Tuning a nanobody against a helix-hairpin-helix protein

The surface this nanobody covers is mostly loop, running from the middle of the target's sequence to its C-terminal tail and bordered by helices. The target is a helix-hairpin-helix domain-containing protein from Lautropia, possibly just one domain of it.

Target sequence: MKHAGEKMKDKVSGKASAVSGKTQSTTDASKAGITGKLDLNSASESELAQLPGIGEARAKAIVKGRPYTGKDDLKTKKIIPASVYDKIKDRVIAHQR

Starting nanobody: QVQLQESGGGLVQAGGSLRLSCAASGRISSFAYMGWYRQAPGKERELVATIFSGGRTQYADSVRGRFTIARDNAKNTVYLQMNSLNPEDTAVYYCNAVYYDRRLERGLPYWGQGTQVTVSS

All structures and binding changes here come from computation, with nothing measured in the lab. Residues are numbered sequentially along each chain, not by an antibody scheme. Each round makes its swaps in the nanobody's parent sequence, the best design so far, and is judged against it.

Round 1 changes serine 53 to glycine and glycine 54 to aspartate in CDR2. Ser53 hydrogen bonds to the target's Arg97 and Gln96 backbone, while Gly54 has no steady contact. The pair is predicted to be advantageous and becomes the parent sequence. Asp54 makes a backbone-to-backbone hydrogen bond with Arg97, which Gly53 only grazes. The pose shifts, and the nanobody's Gln58 leaves target Arg66 to bond with the backbone of Val63 and Lys64. This rearrangement may explain the gain, though neither swap can claim it alone.

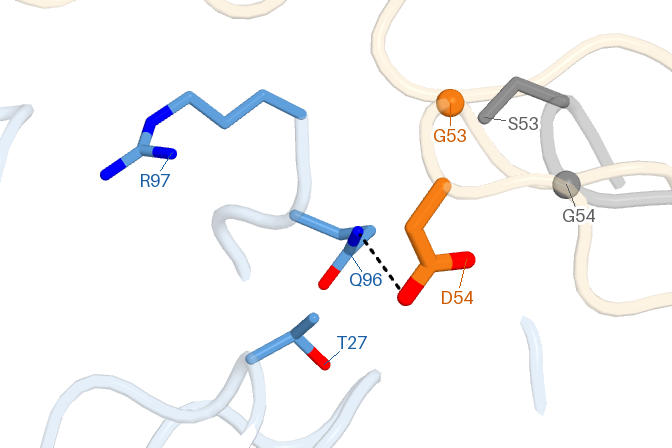
Serine 53 to glycine and glycine 54 to aspartate near target Gln96 and Arg97, with old side chains gray, new ones orange and target residues blue. Only one of the repeated predictions is pictured each time, with dashes for its possible hydrogen bonds; a bond that most other predictions lack is treated as absent in the text.

Round 2 takes tyrosine 33 to leucine and tyrosine 100 to histidine. Tyr33, in CDR1, packs against the target's Pro67 and Tyr68 and hydrogen bonds to the backbone of Tyr68 and Thr69. Tyr100, in CDR3, rests on target His95. The combination is predicted to be severely damaging, leaving no reliable pose. Leucine has no hydroxyl for hydrogen bonding, which is one possible cause.

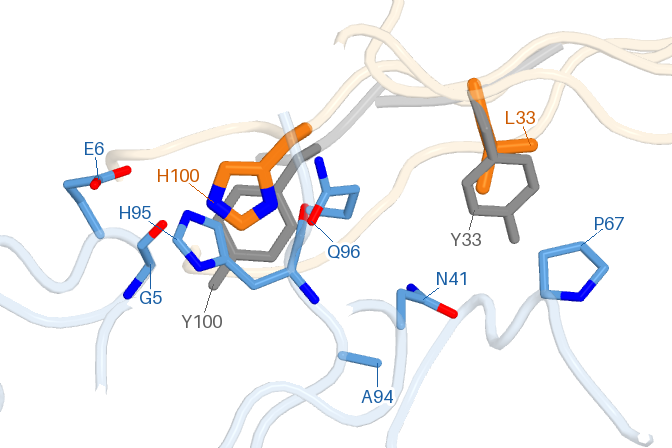
Tyrosine 33 to leucine and tyrosine 100 to histidine, with target Pro67 and His95.

Next come aspartate 54 to glutamate and glutamate 105 to threonine. Asp54 holds its backbone bond to target Arg97, and Glu105 just brushes target Lys37. Heavy damage is predicted, and the nanobody cannot be placed with confidence. The contacts offer little explanation, since glutamate keeps both the charge and the backbone groups of aspartate.

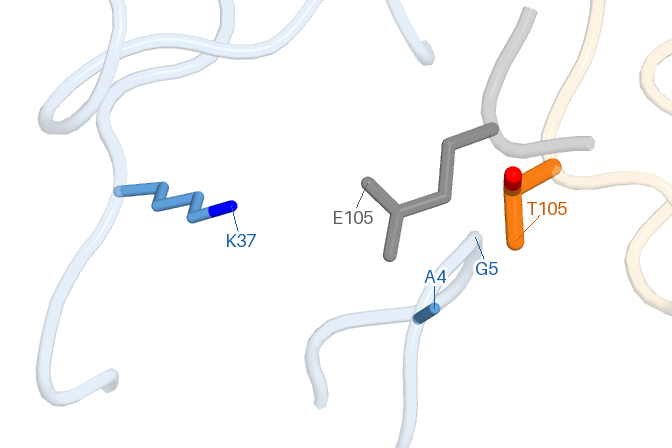
Glutamate 105 to threonine, near target Lys37.

Round 4 swaps arginine 106 to threonine, at a CDR3 position that forms a salt bridge with the target's Asp72. This is predicted to be highly damaging, and no convincing pose remains. Short, neutral threonine cannot supply the charge pairing, which probably helps anchor the loop.

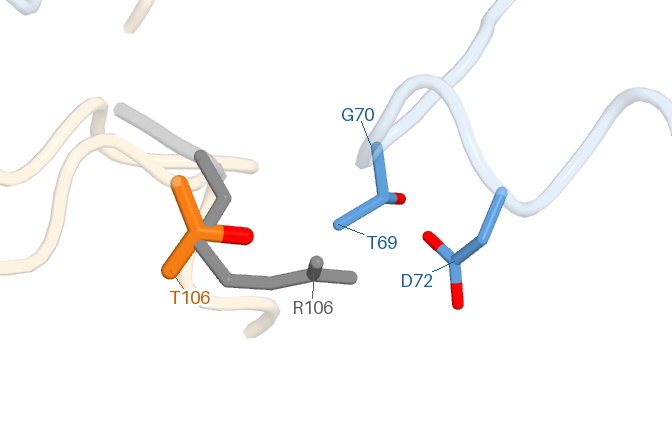
Arginine 106 to threonine, beside target Thr69, Gly70 and Asp72.

In round 5, glutamine 58 to proline accompanies glutamate 105 to aspartate. Gln58 bonds to the backbone of target Val63 and Lys64, while Glu105 is barely in reach of Lys37. The prediction is strongly damaging, with the binding mode unresolved. Proline cannot donate those hydrogen bonds and may distort the strand, although its effect is not separated from the aspartate's.

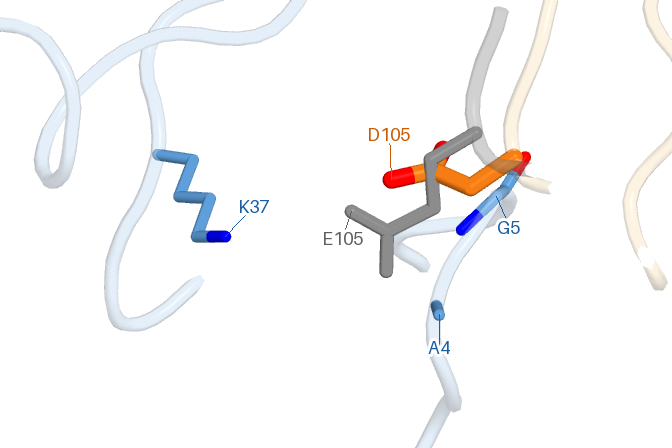
Glutamate 105 to aspartate, near target Lys37.

Round 6 pairs phenylalanine 52 to leucine with tyrosine 100 to phenylalanine. Phe52 lies against the target's Asn41 and Pro67, and Tyr100 against His95. Together they are predicted to be very damaging, and no trustworthy complex emerges. Aromatic rings stack well on proline, so losing the ring at 52 could be responsible.

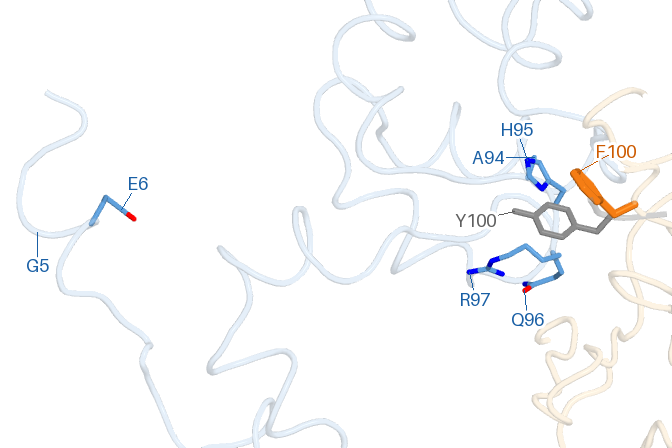
Tyrosine 100 to phenylalanine, beside target Ala94 and His95.

Round 7 tries arginine 56 to serine and tyrosine 100 to threonine. Arg56 bonds to the backbone of target Asn41 and packs on Ser42, despite sitting near the like-charged Arg66. Tyr100 still leans on His95. These swaps are predicted to be severely damaging, with no dependable pose. Serine would ease any repulsion but is probably too short to keep arginine's contacts, and the threonine may contribute too.

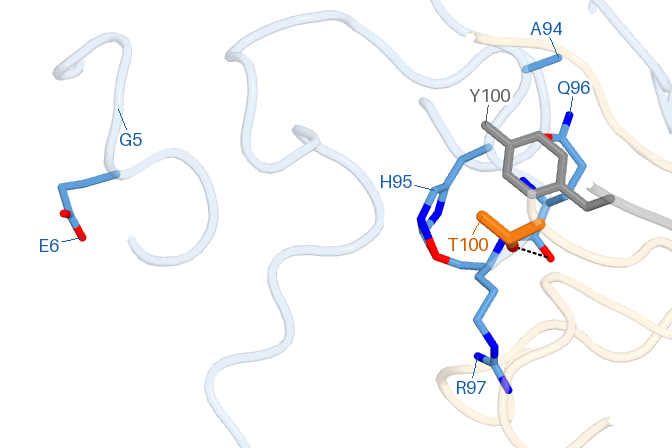
Tyrosine 100 to threonine, beside target Ala94 and His95.

Round 8 changes threonine 50 to phenylalanine, where the nanobody sits against target Pro67. The swap is predicted to be damaging. Phe50 still touches the proline, but the pose moves, suggesting that a large ring crowds a spot already surrounded by the nanobody's Tyr33, Leu47 and Phe52.

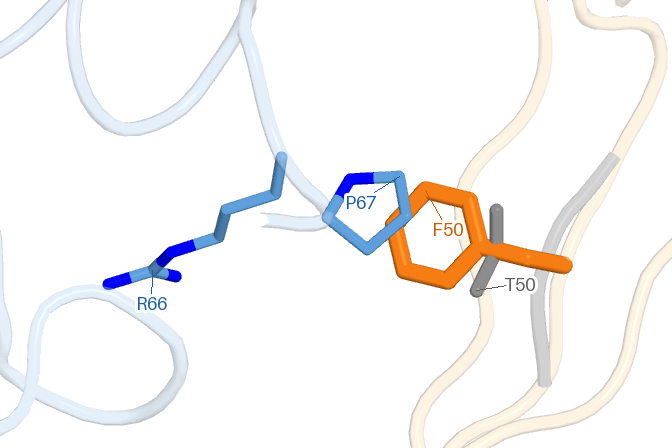
Threonine 50 to phenylalanine, with target Arg66 and Pro67.

Round 9 swaps tyrosine 100 to serine, replacing the ring that packs on target His95. It is predicted to be advantageous, and Ser100 joins the parent sequence. Serine only skims the target's Ala94 and His95, but the pose adjusts, and the nanobody's Arg106 gains packing on Thr69 and a salt bridge to Asp73. Less bulk may let CDR3 settle better. The earlier swaps at 100, including the fairly small threonine, all had partners, so their own effects remain unknown.

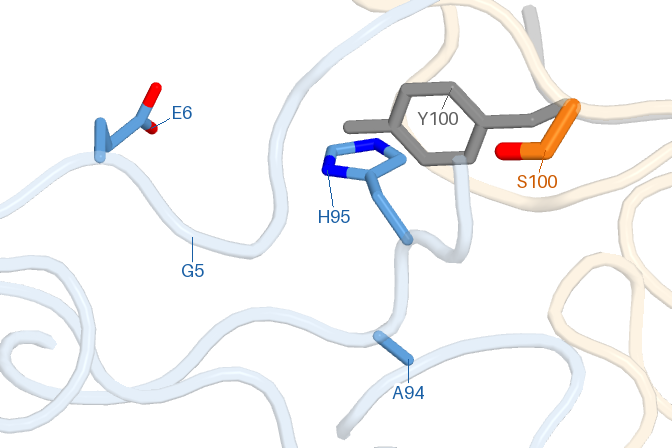
Tyrosine 100 to serine, beside target Ala94 and His95.

Round 10 combines glutamine 58 to phenylalanine with glycine 107 to serine. Gln58 has its bonds to target Val63 and Lys64, and Gly107 pairs backbone to backbone with target Thr69. The result is predicted to be highly damaging, without a credible pose. Phenylalanine lacks glutamine's bonding amide, and a side chain at 107 may obstruct the close approach of the backbones. Either could be enough.

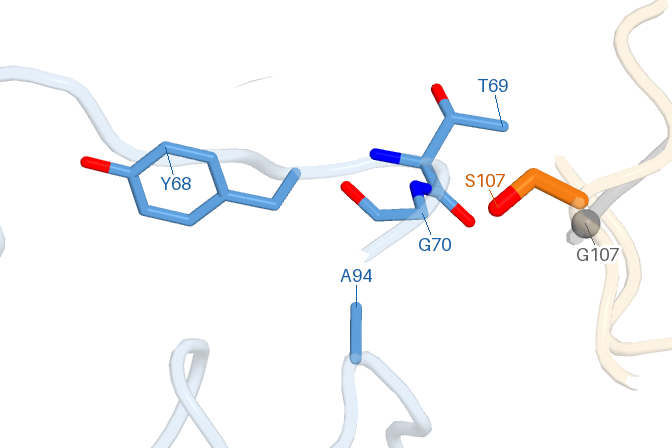
Glycine 107 to serine, near target Tyr68, Thr69 and Gly70.

Round 11 makes threonine 50 to valine and glycine 53 to serine. Thr50 contacts target Pro67, while Gly53 now has no steady partner. The prediction is advantageous, so both swaps are carried forward. In a shifted pose, Val50 keeps the proline contact and the restored Ser53 lightly touches target His95. Valine is about threonine's size but nonpolar, which plausibly suits the proline ring without phenylalanine's crowding. The two swaps share the credit.

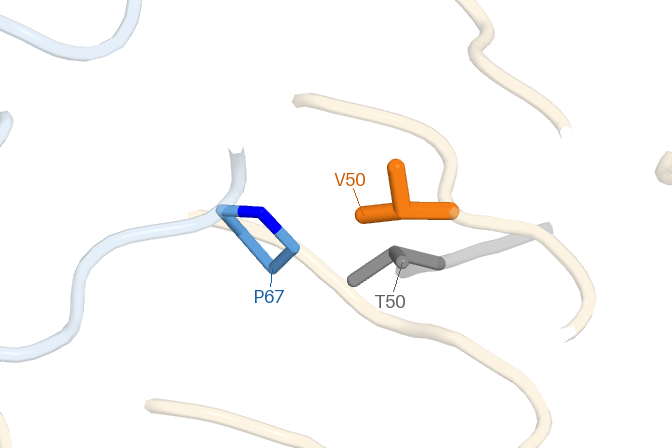
Threonine 50 to valine, against target Pro67.

Round 12 brings arginine 102 to tryptophan and glycine 107 to leucine. Arg102 grazes the target's Gln96 and Arg97, and Gly107 keeps its backbone bond to Thr69. Predicted to be severely damaging, the pair leaves the pose uncertain. Crowding at 107 is again a candidate, though the bulky tryptophan cannot be ruled out.

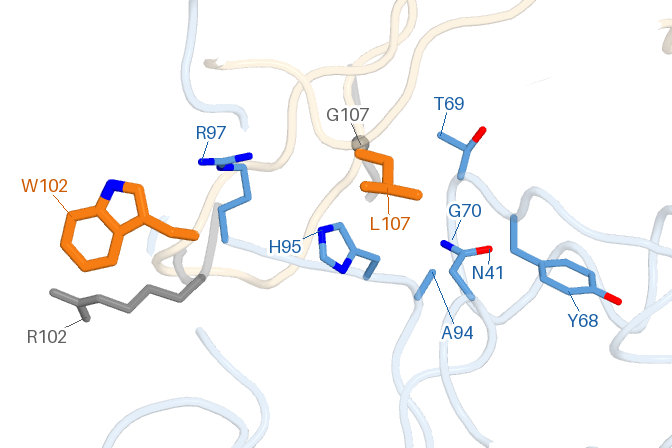
Arginine 102 to tryptophan and glycine 107 to leucine, with target Thr69, His95 and Arg97.

Round 13 changes only arginine 102 to tyrosine, at the same light contact with target Gln96 and Arg97. This is predicted to be tolerated, about level with the parent sequence, which stays in place. The pose shifts and Tyr102 packs on target His95 for no clear gain, so the arginine seems to contribute little.

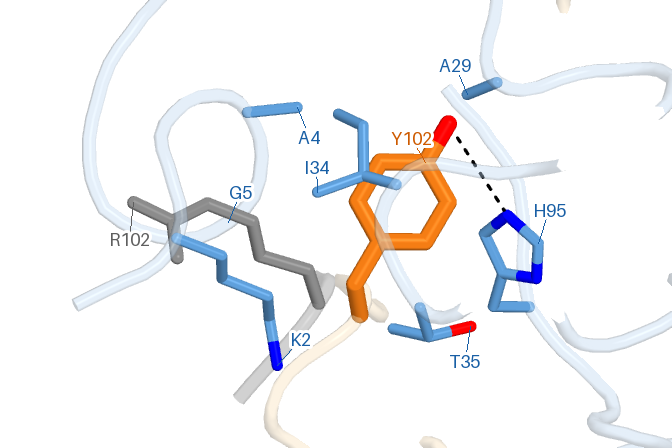
Arginine 102 to tyrosine, with target Ile34 and His95.

Round 14 revisits arginine 106 to threonine. Arg106 now packs on the target's Thr69 and Gly70 and forms salt bridges with Asp72 and Asp73. The swap is predicted to be damaging, though less drastically than before. Thr106 retains only the Thr69 contact, and the nanobody's Arg102 finds target Ile34 as the pose moves. That apparently does not repay the lost charge pairing.

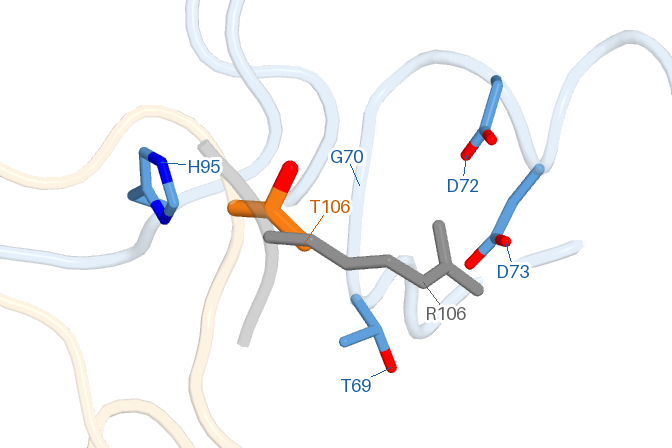
Arginine 106 to threonine, with target Thr69, Asp72 and Asp73.

Round 15 couples glutamine 58 to phenylalanine with leucine 108 to tyrosine. Gln58 bonds to the backbone of target Val63 and Lys64, whereas Leu108 has no lasting contact. The prediction is very damaging, with no settled pose. Every variant lacking Gln58 has fared this way, which points to its hydrogen bonds, although each carries another swap.

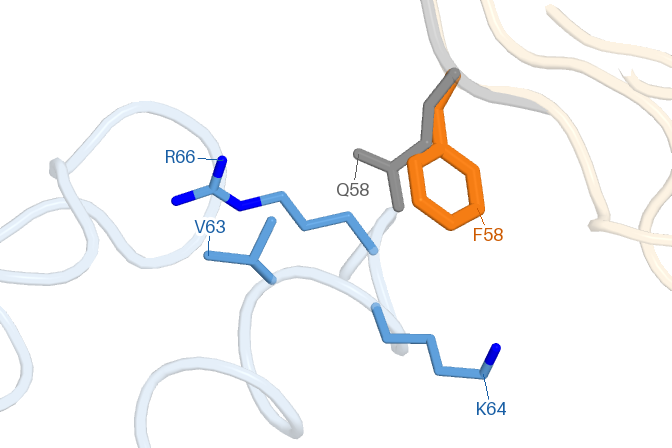
Glutamine 58 to phenylalanine, near target Val63, Lys64 and Arg66.

Round 16 tests tyrosine 33 to leucine with arginine 102 to proline. Tyr33 packs on target Pro67 and Tyr68 and hydrogen bonds to Thr69, while Arg102 skims the target's tail. The pair is predicted to be strongly damaging. Leu33 touches Pro67 and Gln96 but loses Tyr68 and Thr69, and Pro102 has no steady contact. The shifted pose adds other interactions, including a salt bridge from the nanobody's Glu105 to target Lys71. These seem a poor exchange for the tyrosine's bonds, though proline may also bend CDR3 unfavorably.

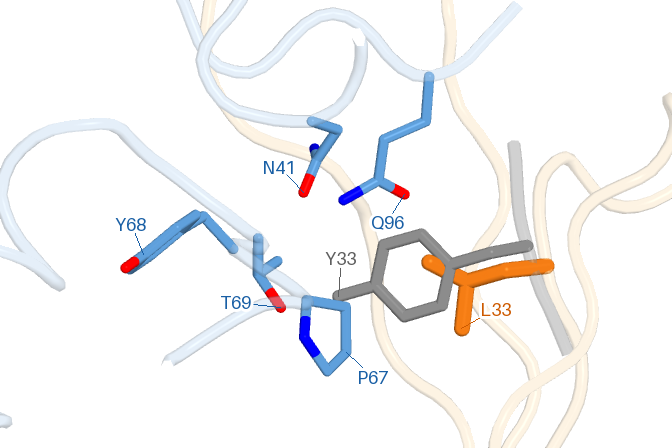
Tyrosine 33 to leucine, with target Pro67, Tyr68, Thr69 and Gln96.

Round 17 swaps tyrosine 110 to lysine, at a CDR3 position with no steady target contact. It is predicted to be severely damaging, and no reliable pose is found. Interface contacts do not explain this, but the tyrosine might support the loop's own shape.

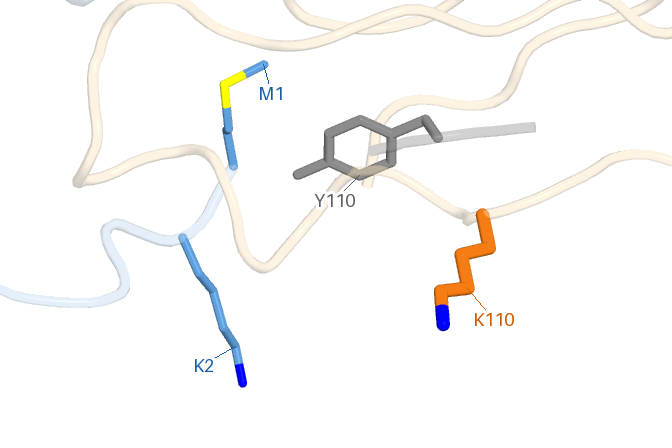
Tyrosine 110 to lysine, with target Met1 and Lys2.

The best design overall comes from round 11. It differs from the start by Val50, Asp54 and Ser100, and is predicted to bind far better, with a confidently modelled interface.

Final nanobody: QVQLQESGGGLVQAGGSLRLSCAASGRISSFAYMGWYRQAPGKERELVAVIFSDGRTQYADSVRGRFTIARDNAKNTVYLQMNSLNPEDTAVYYCNAVYSDRRLERGLPYWGQGTQVTVSS

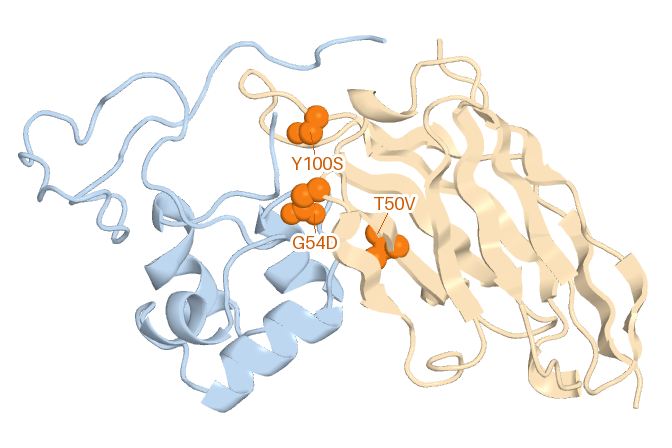
The final complex, with the target pale blue, the nanobody pale orange and side chains that differ from the start as orange spheres.

Against this target, the predictions favor a snug nonpolar surround for Pro67, built from the nanobody's Tyr33, Leu47, Val50 and Phe52. They also favor hydrogen bonds to exposed target backbone: Tyr33 and Gly107 to Thr69, Gln58 to Val63 and Lys64, Arg56 to Asn41, and a small Ser100 to His95. A long, positive side chain at 106 suits the target's Asp72 and Asp73, while the nanobody's Asp61 pairs with Lys64.

The predictions argue most directly against a large ring at nanobody position 50, threonine at 106 and lysine at 110. Replacing Tyr33, Phe52, Arg56, Gln58 or Gly107 also looks risky, though that evidence comes only from paired swaps. Position 102 has some freedom, accepting either arginine or tyrosine.